Scientist: The target is the probable U6 snRNA-associated Sm-like protein LSm5: MSEVENSNTVDLQSQLLPLELIEKCIGSRIWIAMKNDKEFVGTLLGFDAYVNIFLKDVTEYEYTPEGLKTVKLDNILLNGNHVCLLVPGGEGPKVKA

The starting antibody Fv is: VH: QVQLQESGPGLVKPSETLSLTCTVSGFSITDYDWHWVRQAPGKGLEWLGVIRSNGDTYYNTPFTSRLTISVDTSKNQFSLKLSSVTAADTAVYYCARETIMVIDHWGQGTLVTVSS VL: EIVLTQSPDFQSVTPKEKVTITCRASQSVVHNLHWYQQKPDQSPKLLIKHADISDSGIPSRFSGSGSGTDFTLTINSLEAEDAATYYCQQLRGLPVTFGQGTKLEIK

The predicted pose of the binder on its target:
Amino acid sequence: MSEVENSNTVDLQSQLLPLELIEKCIGSRIWIAMKNDKEFVGTLLGFDAYVNIFLKDVTEYEYTPEGLKTVKLDNILLNGNHVCLLVPGGEGPKVKA
Amino acid sequence: QVQLQESGPGLVKPSETLSLTCTVSGFSITDYDWHWVRQAPGKGLEWLGVIRSNGDTYYNTPFTSRLTISVDTSKNQFSLKLSSVTAADTAVYYCARETIMVIDHWGQGTLVTVSS
Amino acid sequence: EIVLTQSPDFQSVTPKEKVTITCRASQSVVHNLHWYQQKPDQSPKLLIKHADISDSGIPSRFSGSGSGTDFTLTINSLEAEDAATYYCQQLRGLPVTFGQGTKLEIK
């Protein structure tokens, strides 16, 4: 446990790299929330060190005063500076009707 | 419009260091990953290495002891140094841009001949 | 190292024919398989990225397919200007690797 995990919590944290976690999601569906109240679900094709993200087969969700609007896109490049949240395997927000 | 231009000596003597520079226009060099690829006359494409936007470098195994890739952000340039060259290093050298796991832009290439 | 093997190495083709070039990876690259066209004395030009997404400005006669280890580039109606060498390339893992190339000539 901890001493393998000598500080297993500390060693685990020191060994975890955010990019390695994202790399494990390549080829999988991923749900991404952006700072501008838009969210995206798509297949993760790639990313870079700044967490800029390229997705295919994308559903874009936008919160509007009339409700949650959806748009289908073939592919999209997301700017990492605006990424808030990544959810591996997420299906996105629930759409009414 | 993206432009990548390789520059450097076209002739290098054996055992010396091959030195090339890629000048990037239209984009900030810190926003992308940058590759060097070469092609010997009549042969296929051979990857040499990459410098990531965060400064990390990775070199193809045959070149790890001889190859250095570096960046000069003030000039929007990145460079290749390959030491101890032989005739086997004669090739067209390309610089290339990677956008999110795709190499999408290539320079024109520059022929470097290693000969006495 | 992920080895990419193209087939065929060389093909002489008649204009308007359908041409198929294959690329097999020694281990899965998922979707990270890209196709390049290189004409004599020119740098490579990206045609298809991530197996099946055409790059901007690429004629619609070019298409790609596949995932995992088996990939195909198709030219549906070959034109004379398509005489070139074609390379597949993966960037799923380092080192970056290329196929050995497929040279197409016009009969």
């Amino acid at each position: 446990m901890s001493e393998v995990e000598n500080s297993n919590t500390v060693d685990l944290q020191s060994q975890l790299l955010p990019l390695e976690l994202i790399e494990k999601c390549i080829g999988s569906r991923i749900w991404i929330a952006m700072k501008n109240d838009k969210e995206f679900v798509g297949t993760l094709l790639g990313f870079d060190a700044y967490v800029n993200i390229f997705l295919k087969d994308v559903t874009e969700y936008e919160y509007t005063p009339e409700g949650l609007k959806t748009v289908k896109l073939d592919n999209i490049l997301l700017n990492g500076n605006h990424v808030c949240l990544l959810v591996p395997g997420g299906e996105g927000p629930k759409v009414k009707a | 419009q993206v432009q990548l231009q390789e520059s450097g000596p076209g002739l290098v003597k054996p055992s010396e260091t091959l030195s090339l520079t890629c000048t990037v226009s239209g984009f900030s060099i810190t926003d992308y990953d940058w590759h060097w690829v070469r092609q010997a006359p009549g042969k296929g494409l051979e990857w040499l290495g990459v410098i990531r936007s965060n400064g990390d470098t990775y070199y193809n195994t045959p070149f790890t002891s001889r190859l250095t890739i570096s960046v000069d952000t003030s000039k929007n340039q990145f460079s290749l140094k390959l030491s101890s060259v032989t005739a086997a290093d004669t090739a067209v050298y390309y610089c290339a841009r990677e956008t999110i796991m795709v190499i999408d832009h290539w320079g024109q290439g520059t022929l470097v001949t290693v000969s006495s | 190292e992920i080895v990419l093997t193209q087939s065929p190495d060389f093909q002489s083709v008649t204009p308007k024919e359908k041409v198929t070039i294959t690329c097999r990876a020694s281990q899965s690259v998922v979707h990270n398989l890209h196709w390049y066209q290189q004409k004599p004395d020119q740098s490579p030009k990206l045609l298809i990225k991530h197996a099946d997404i055409s790059d901007s400005g690429i004629p619609s006669r070019f298409s790609g397919s596949g995932s995992g280890t088996d990939f195909t580039l198709t030219i549906n109606s070959l034109e004379a200007e398509d005489a070139a060498t074609y390379y597949c390339q993966q960037l799923r893992g380092l080192p970056v690797t290329f196929g050995q190339g497929t040279k197409l000539e016009i009969k």

Colleague: All the structures and effects we discuss are computed predictions rather than measurements, and real binding may differ.

Scientist: Numbering each chain sequentially, take L:R92Y in CDR-L3. The arginine forms a salt bridge with target E23 and rests against target I26. Does the mutation make the association less stable?

Colleague: Yes, it is predicted to become far less stable, so the starting design remains the parent. The mutant cannot be placed reliably on the target. Tyrosine offers a packing surface but no positive charge, so losing the pairing with E23 is a likely cause.

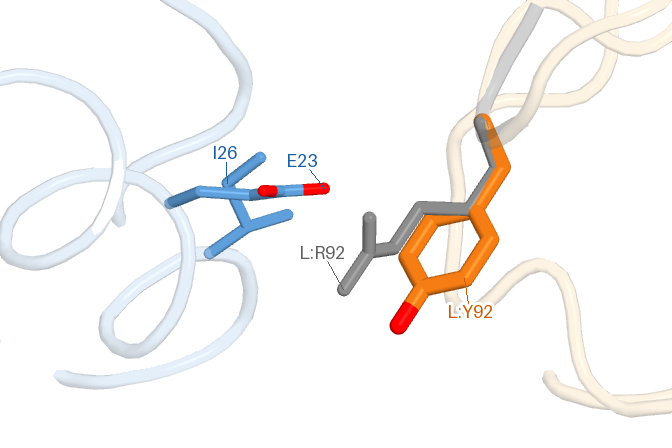
L:R92Y near target E23 and I26, with the old side chain in gray, the new one in orange and target residues in blue. Here and below, any dashes link polar atoms that lie close in one sampled model; a bond that most other predictions lack is treated as absent in the text.

Scientist: H:T30V+L:R92Y replaces the same arginine along with a CDR-H1 threonine that makes a backbone hydrogen bond to target Y50. What is your verdict?

Colleague: Unfavourable; predicted binding goes down, and the parent stays. Again there is no trustworthy pose, and the missing charge may be responsible. The drop is smaller than with L:R92Y alone, which the contacts don't explain.

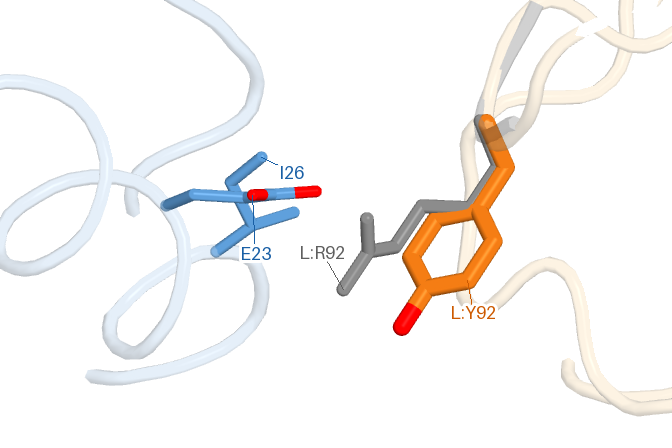
L:R92Y, one of the pair of mutations, beside target E23 and I26.

Scientist: In CDR-H3, H:I100 sits against target G46, F47, N52 and L77. In CDR-L2, L:H50 lies on target L45 and F54. Does binding rise after H:I100M+L:H50D?

Colleague: No, it is expected to fall sharply, and neither mutation is kept. The new contacts are uncertain. Flexible methionine may fit less snugly than branched isoleucine, and aspartate brings a charge to a hydrophobic patch, where shedding its water would be costly. Either could account for the loss.

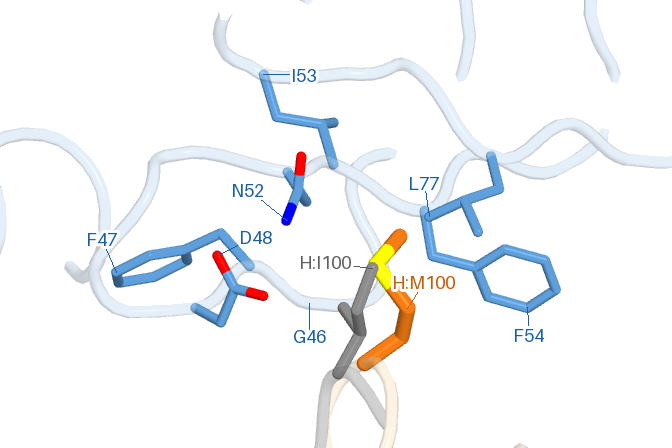
H:I100M among target G46, F47, N52 and L77.

Scientist: L:K49W+L:R92F changes a framework lysine that just grazes target F54, plus the arginine on target E23 and I26. Does that hurt binding?

Colleague: Yes, it hurts predicted binding badly, so the parent is unchanged. No convincing binding arrangement emerges. Phenylalanine, like tyrosine, cannot form the salt bridge, though the bulky tryptophan might also crowd the interface.

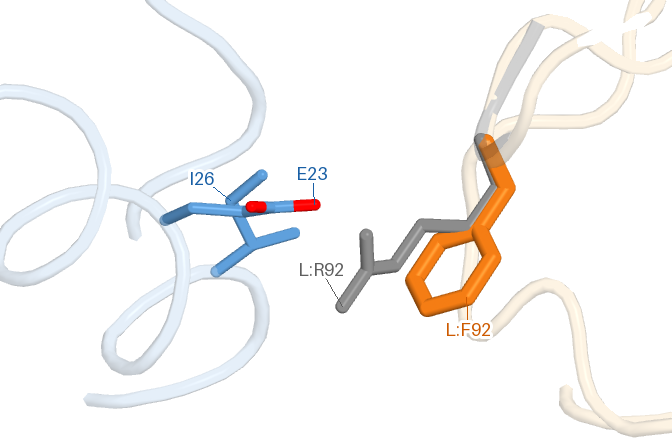
L:R92F next to target E23 and I26.

Scientist: H:I100G+L:N32R replaces the isoleucine on target G46, F47, N52 and L77, and a CDR-L1 asparagine with no consistent target contact. Is the association less stable?

Colleague: Yes, much less stable in the prediction, and the mutant is set aside. Its position on the target is unresolved. Glycine removes the packing side chain and may loosen the loop, but the added arginine could contribute too.

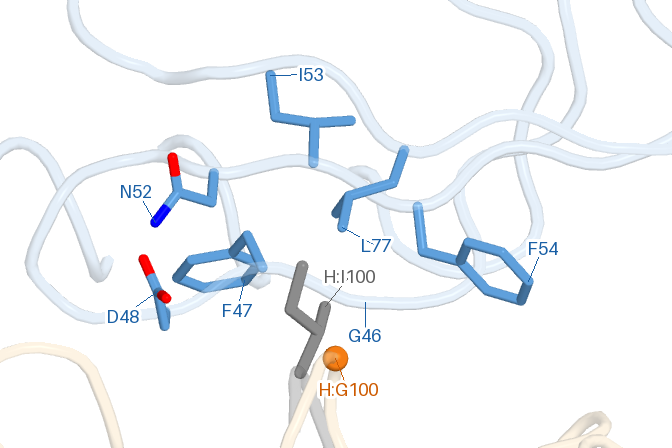
H:I100G at the patch that includes target G46, F47, N52 and L77.

Scientist: Neither H:D33 in CDR-H1 nor L:G93 in CDR-L3 touches the target consistently. How would you judge H:D33N+L:G93R?

Colleague: Favourable; modelled binding goes up, and this becomes the parent. H:N33 still has no lasting contact, while L:R93 brushes target E23. Removing a negative charge and adding a positive one may suit a site containing the acidic target residues E23 and D48. That is an inference, and neither mutation can be credited separately.

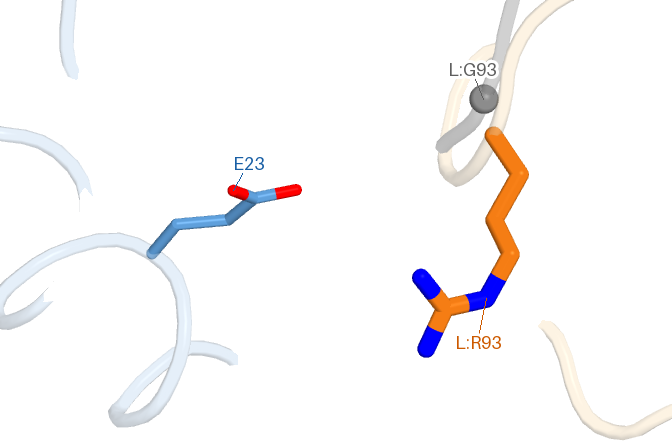
L:G93R beside target E23.

Scientist: H:N33D+H:I100E restores the aspartate at that noncontacting position and replaces the isoleucine, which now meets target G46, F47, D48, N52 and L77. Does binding rise?

Colleague: No, computed binding falls steeply, so H:N33 and H:I100 stay. There is no dependable pose to inspect. Glutamate would put a negative charge into a packed spot beside target D48, which seems costly, and the reversion adds further negative charge.

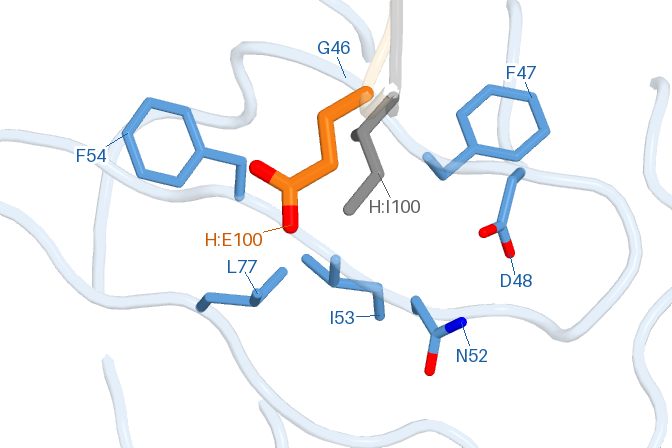
H:I100E with target G46, F47, D48, N52 and L77.

Scientist: H:S53 in CDR-H2 rests on target Y50, and L:I53 in CDR-L2 contacts target F54 and N75. Does H:S53G+L:I53L hurt binding?

Colleague: Yes, it is predicted to hurt, and the pair is dropped. H:G53 only skims Y50, while L:L53 keeps F54 but loses N75. H:I100 gains contact with target F54, apparently without compensating. Thinner packing at either mutated position could explain the decline.

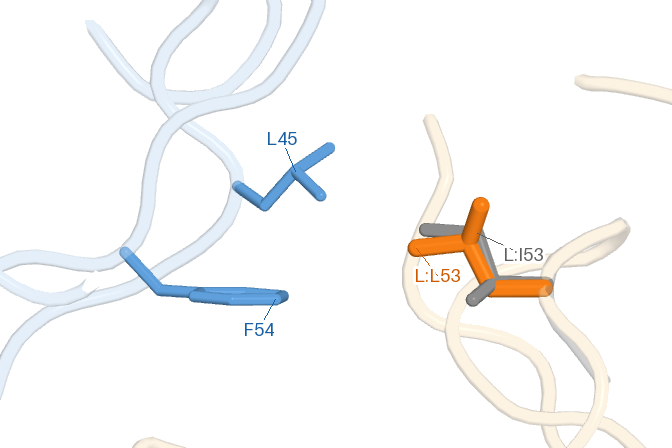
L:I53L near target L45 and F54.

Scientist: L:H31Y changes a CDR-L1 histidine that leans on target L45. Does it destabilize the association?

Colleague: No, the association is predicted to become more stable, and this mutant is the new parent. L:Y31 keeps L45 and also reaches target G27 and T43. Its larger ring probably covers more of these strands, where glycine's lack of a side chain allows a close approach. As the only mutation, it earns the credit.

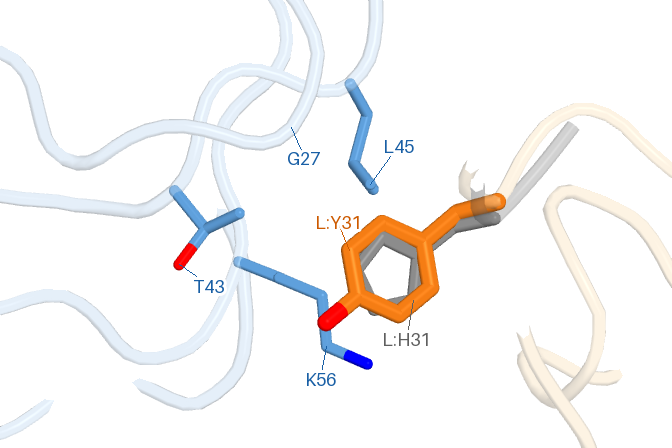
L:H31Y with target G27, T43, L45 and K56.

Scientist: In this parent, H:T99 in CDR-H3 has no persistent target contact, while L:R93 now forms a salt bridge with target E23. What verdict would you give H:T99A+L:R93K?

Colleague: Favourable; expected binding goes up, and both are carried forward. Neither new residue holds a steady contact, so that salt bridge is gone, but H:M101, already on target I26 and G46, gains packing against target F47. Alanine might let CDR-H3 settle differently, though the two mutations cannot be separated. The bridge from L:R93 appears dispensable here.

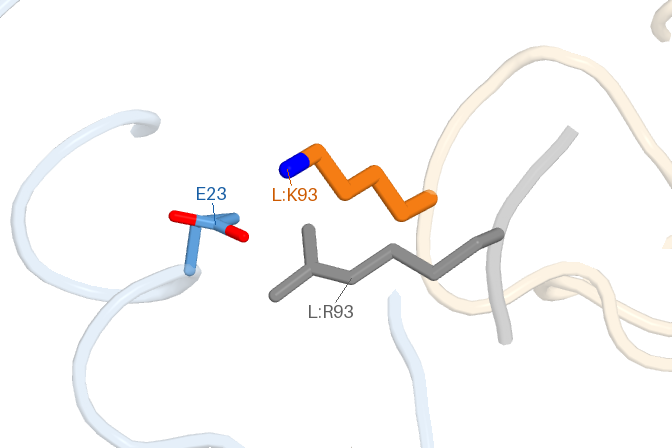
L:R93K near target E23.

Scientist: H:D31 in CDR-H1 lightly touches target Y50, and L:Y31 covers target G27, T43 and L45. Does binding rise with H:D31N+L:Y31F?

Colleague: No, it falls in the prediction, so the parent stands. H:N31 packs against Y50, L:F31 keeps the tyrosine's partners and adds target K56, and L:N32 gains a hydrogen bond to the backbone of target L45. However, H:T30 loses its backbone hydrogen bond to Y50. That loss or the missing tyrosine hydroxyl may outweigh the gains; extra contacts need not make a better interface.

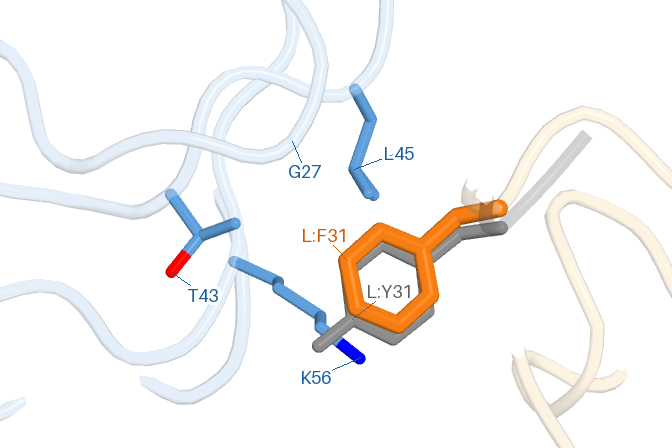
L:Y31F alongside target G27, T43, L45 and K56.

Scientist: L:R92G removes the side chain that bridges to target E23 and lies against target I26. Does it hurt binding?

Colleague: Yes, modelled binding suffers, and the arginine is retained. Glycine makes no stable target contact, and the binder shifts its pose. Together with the aromatic replacements, this suggests that arginine anchors the binder, pairing its charged tip with E23 while also packing against I26.

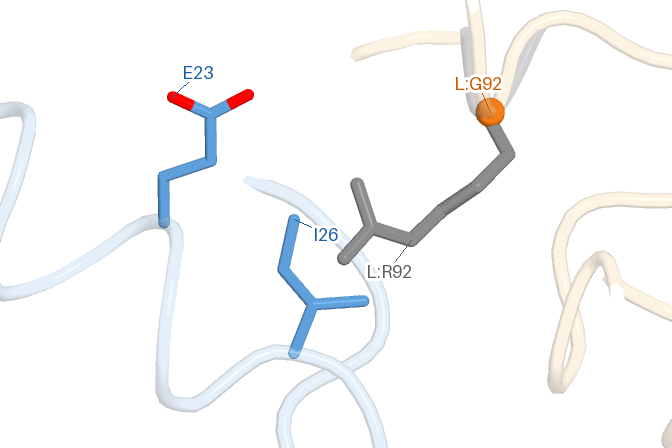
L:R92G with target E23 and I26.

Scientist: L:Y31F+L:K49R changes the tyrosine on target G27, T43 and L45, and the framework lysine, which now sits against target F54. Does the complex become less stable?

Colleague: Yes, its predicted stability drops, and neither mutation is adopted. L:F31 keeps G27 and L45 but loses T43, and L:R49 scarcely reaches F54, although H:I100 picks up that residue. Both mutants carrying L:Y31F fare worse, hinting that the hydroxyl matters, but each includes a second mutation.

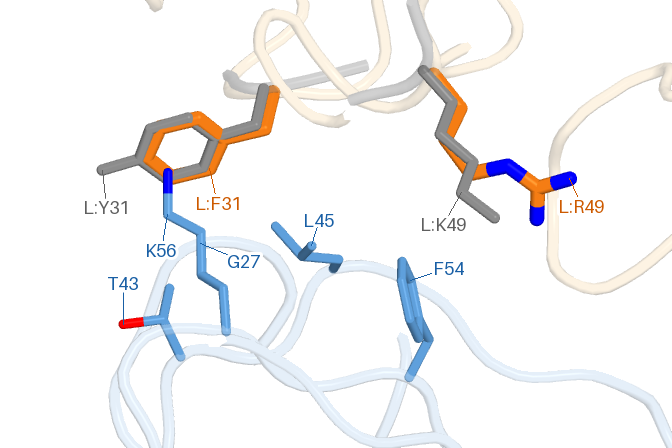
L:Y31F+L:K49R with target G27, T43, L45, F54 and K56.

Scientist: L:Y31L alone replaces that same ring on target G27, T43 and L45. What is the verdict?

Colleague: Unfavourable; computed binding goes down, so tyrosine stays. Leucine contacts only L45, as the original histidine does. Hydrophobicity alone seems insufficient, and the position probably benefits from tyrosine's reach and flat face.

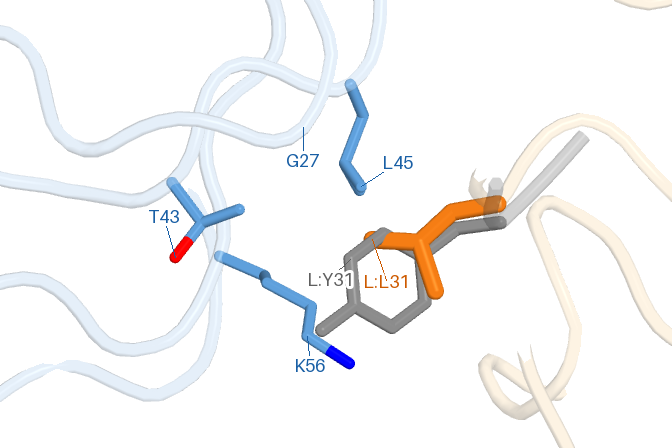
L:Y31L beside target G27, T43, L45 and K56.

Scientist: In CDR-L2, L:H50 contacts target L45 and F54, and L:I53 now rests on F54 alone. Does binding rise after L:H50A+L:I53Y?

Colleague: No, it is predicted to fall a long way, and the parent is kept. The mutant has no well-defined placement. Alanine removes a ring from the hydrophobic patch, while tyrosine may be too large for the isoleucine's space. Either or both could disrupt packing around F54.

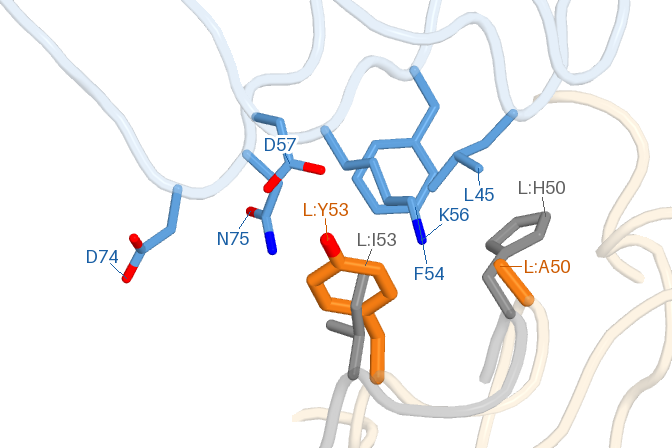
L:H50A+L:I53Y near target L45, F54, K56 and N75.

Scientist: Which design is best overall?

Colleague: The one carrying H:D33N+H:T99A+L:H31Y+L:G93K relative to the start. It is predicted to bind far better than the starting design, with moderate confidence in its interface. Its sequence is: VH: QVQLQESGPGLVKPSETLSLTCTVSGFSITDYNWHWVRQAPGKGLEWLGVIRSNGDTYYNTPFTSRLTISVDTSKNQFSLKLSSVTAADTAVYYCAREAIMVIDHWGQGTLVTVSS VL: EIVLTQSPDFQSVTPKEKVTITCRASQSVVYNLHWYQQKPDQSPKLLIKHADISDSGIPSRFSGSGSGTDFTLTINSLEAEDAATYYCQQLRKLPVTFGQGTKLEIK

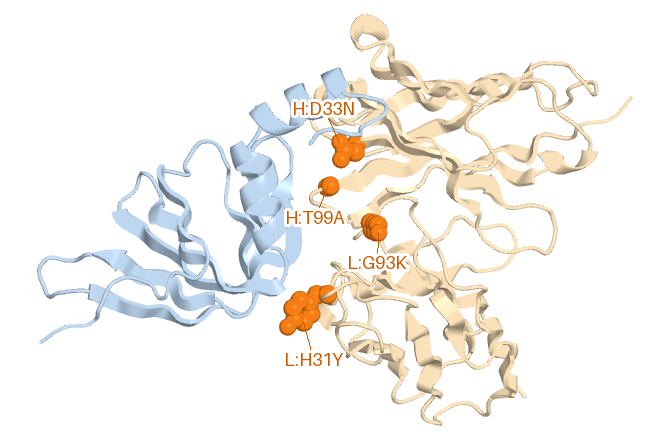
The whole final complex, with the target in pale blue, the binder in pale orange and the side chains of H:D33N+H:T99A+L:H31Y+L:G93K as orange spheres.

Scientist: So what does this target want from a binder?

Colleague: The predictions favour close packing across its strands, supported by salt bridges. In CDR-H3, that means a branched hydrophobic side chain, H:I100, on target G46, F47, D48, N52 and L77, with H:M101 on target I26, G46 and F47. The light chain supplies a long aromatic, L:Y31, over target G27, T43 and L45, while L:K49, the L:H50 ring and L:I53 gather around target F54.

The charged pairs are L:R92 with target E23 and L:D52 with target K56, although no mutant probes the latter. Target Y50 takes a backbone hydrogen bond from H:T30 and packing from the small H:S53. H:N33, H:A99 and L:K93 belong to the favoured combination, but lack steady contacts and have no isolated effect.

The predictions argue most directly against replacing L:R92 with an uncharged residue or shortening L:Y31 to leucine or histidine. With less certainty, because those mutations come in pairs, they also disfavour a flexible, charged or absent side chain at H:I100, removing the hydroxyl of L:Y31, and disturbing the cluster around target F54.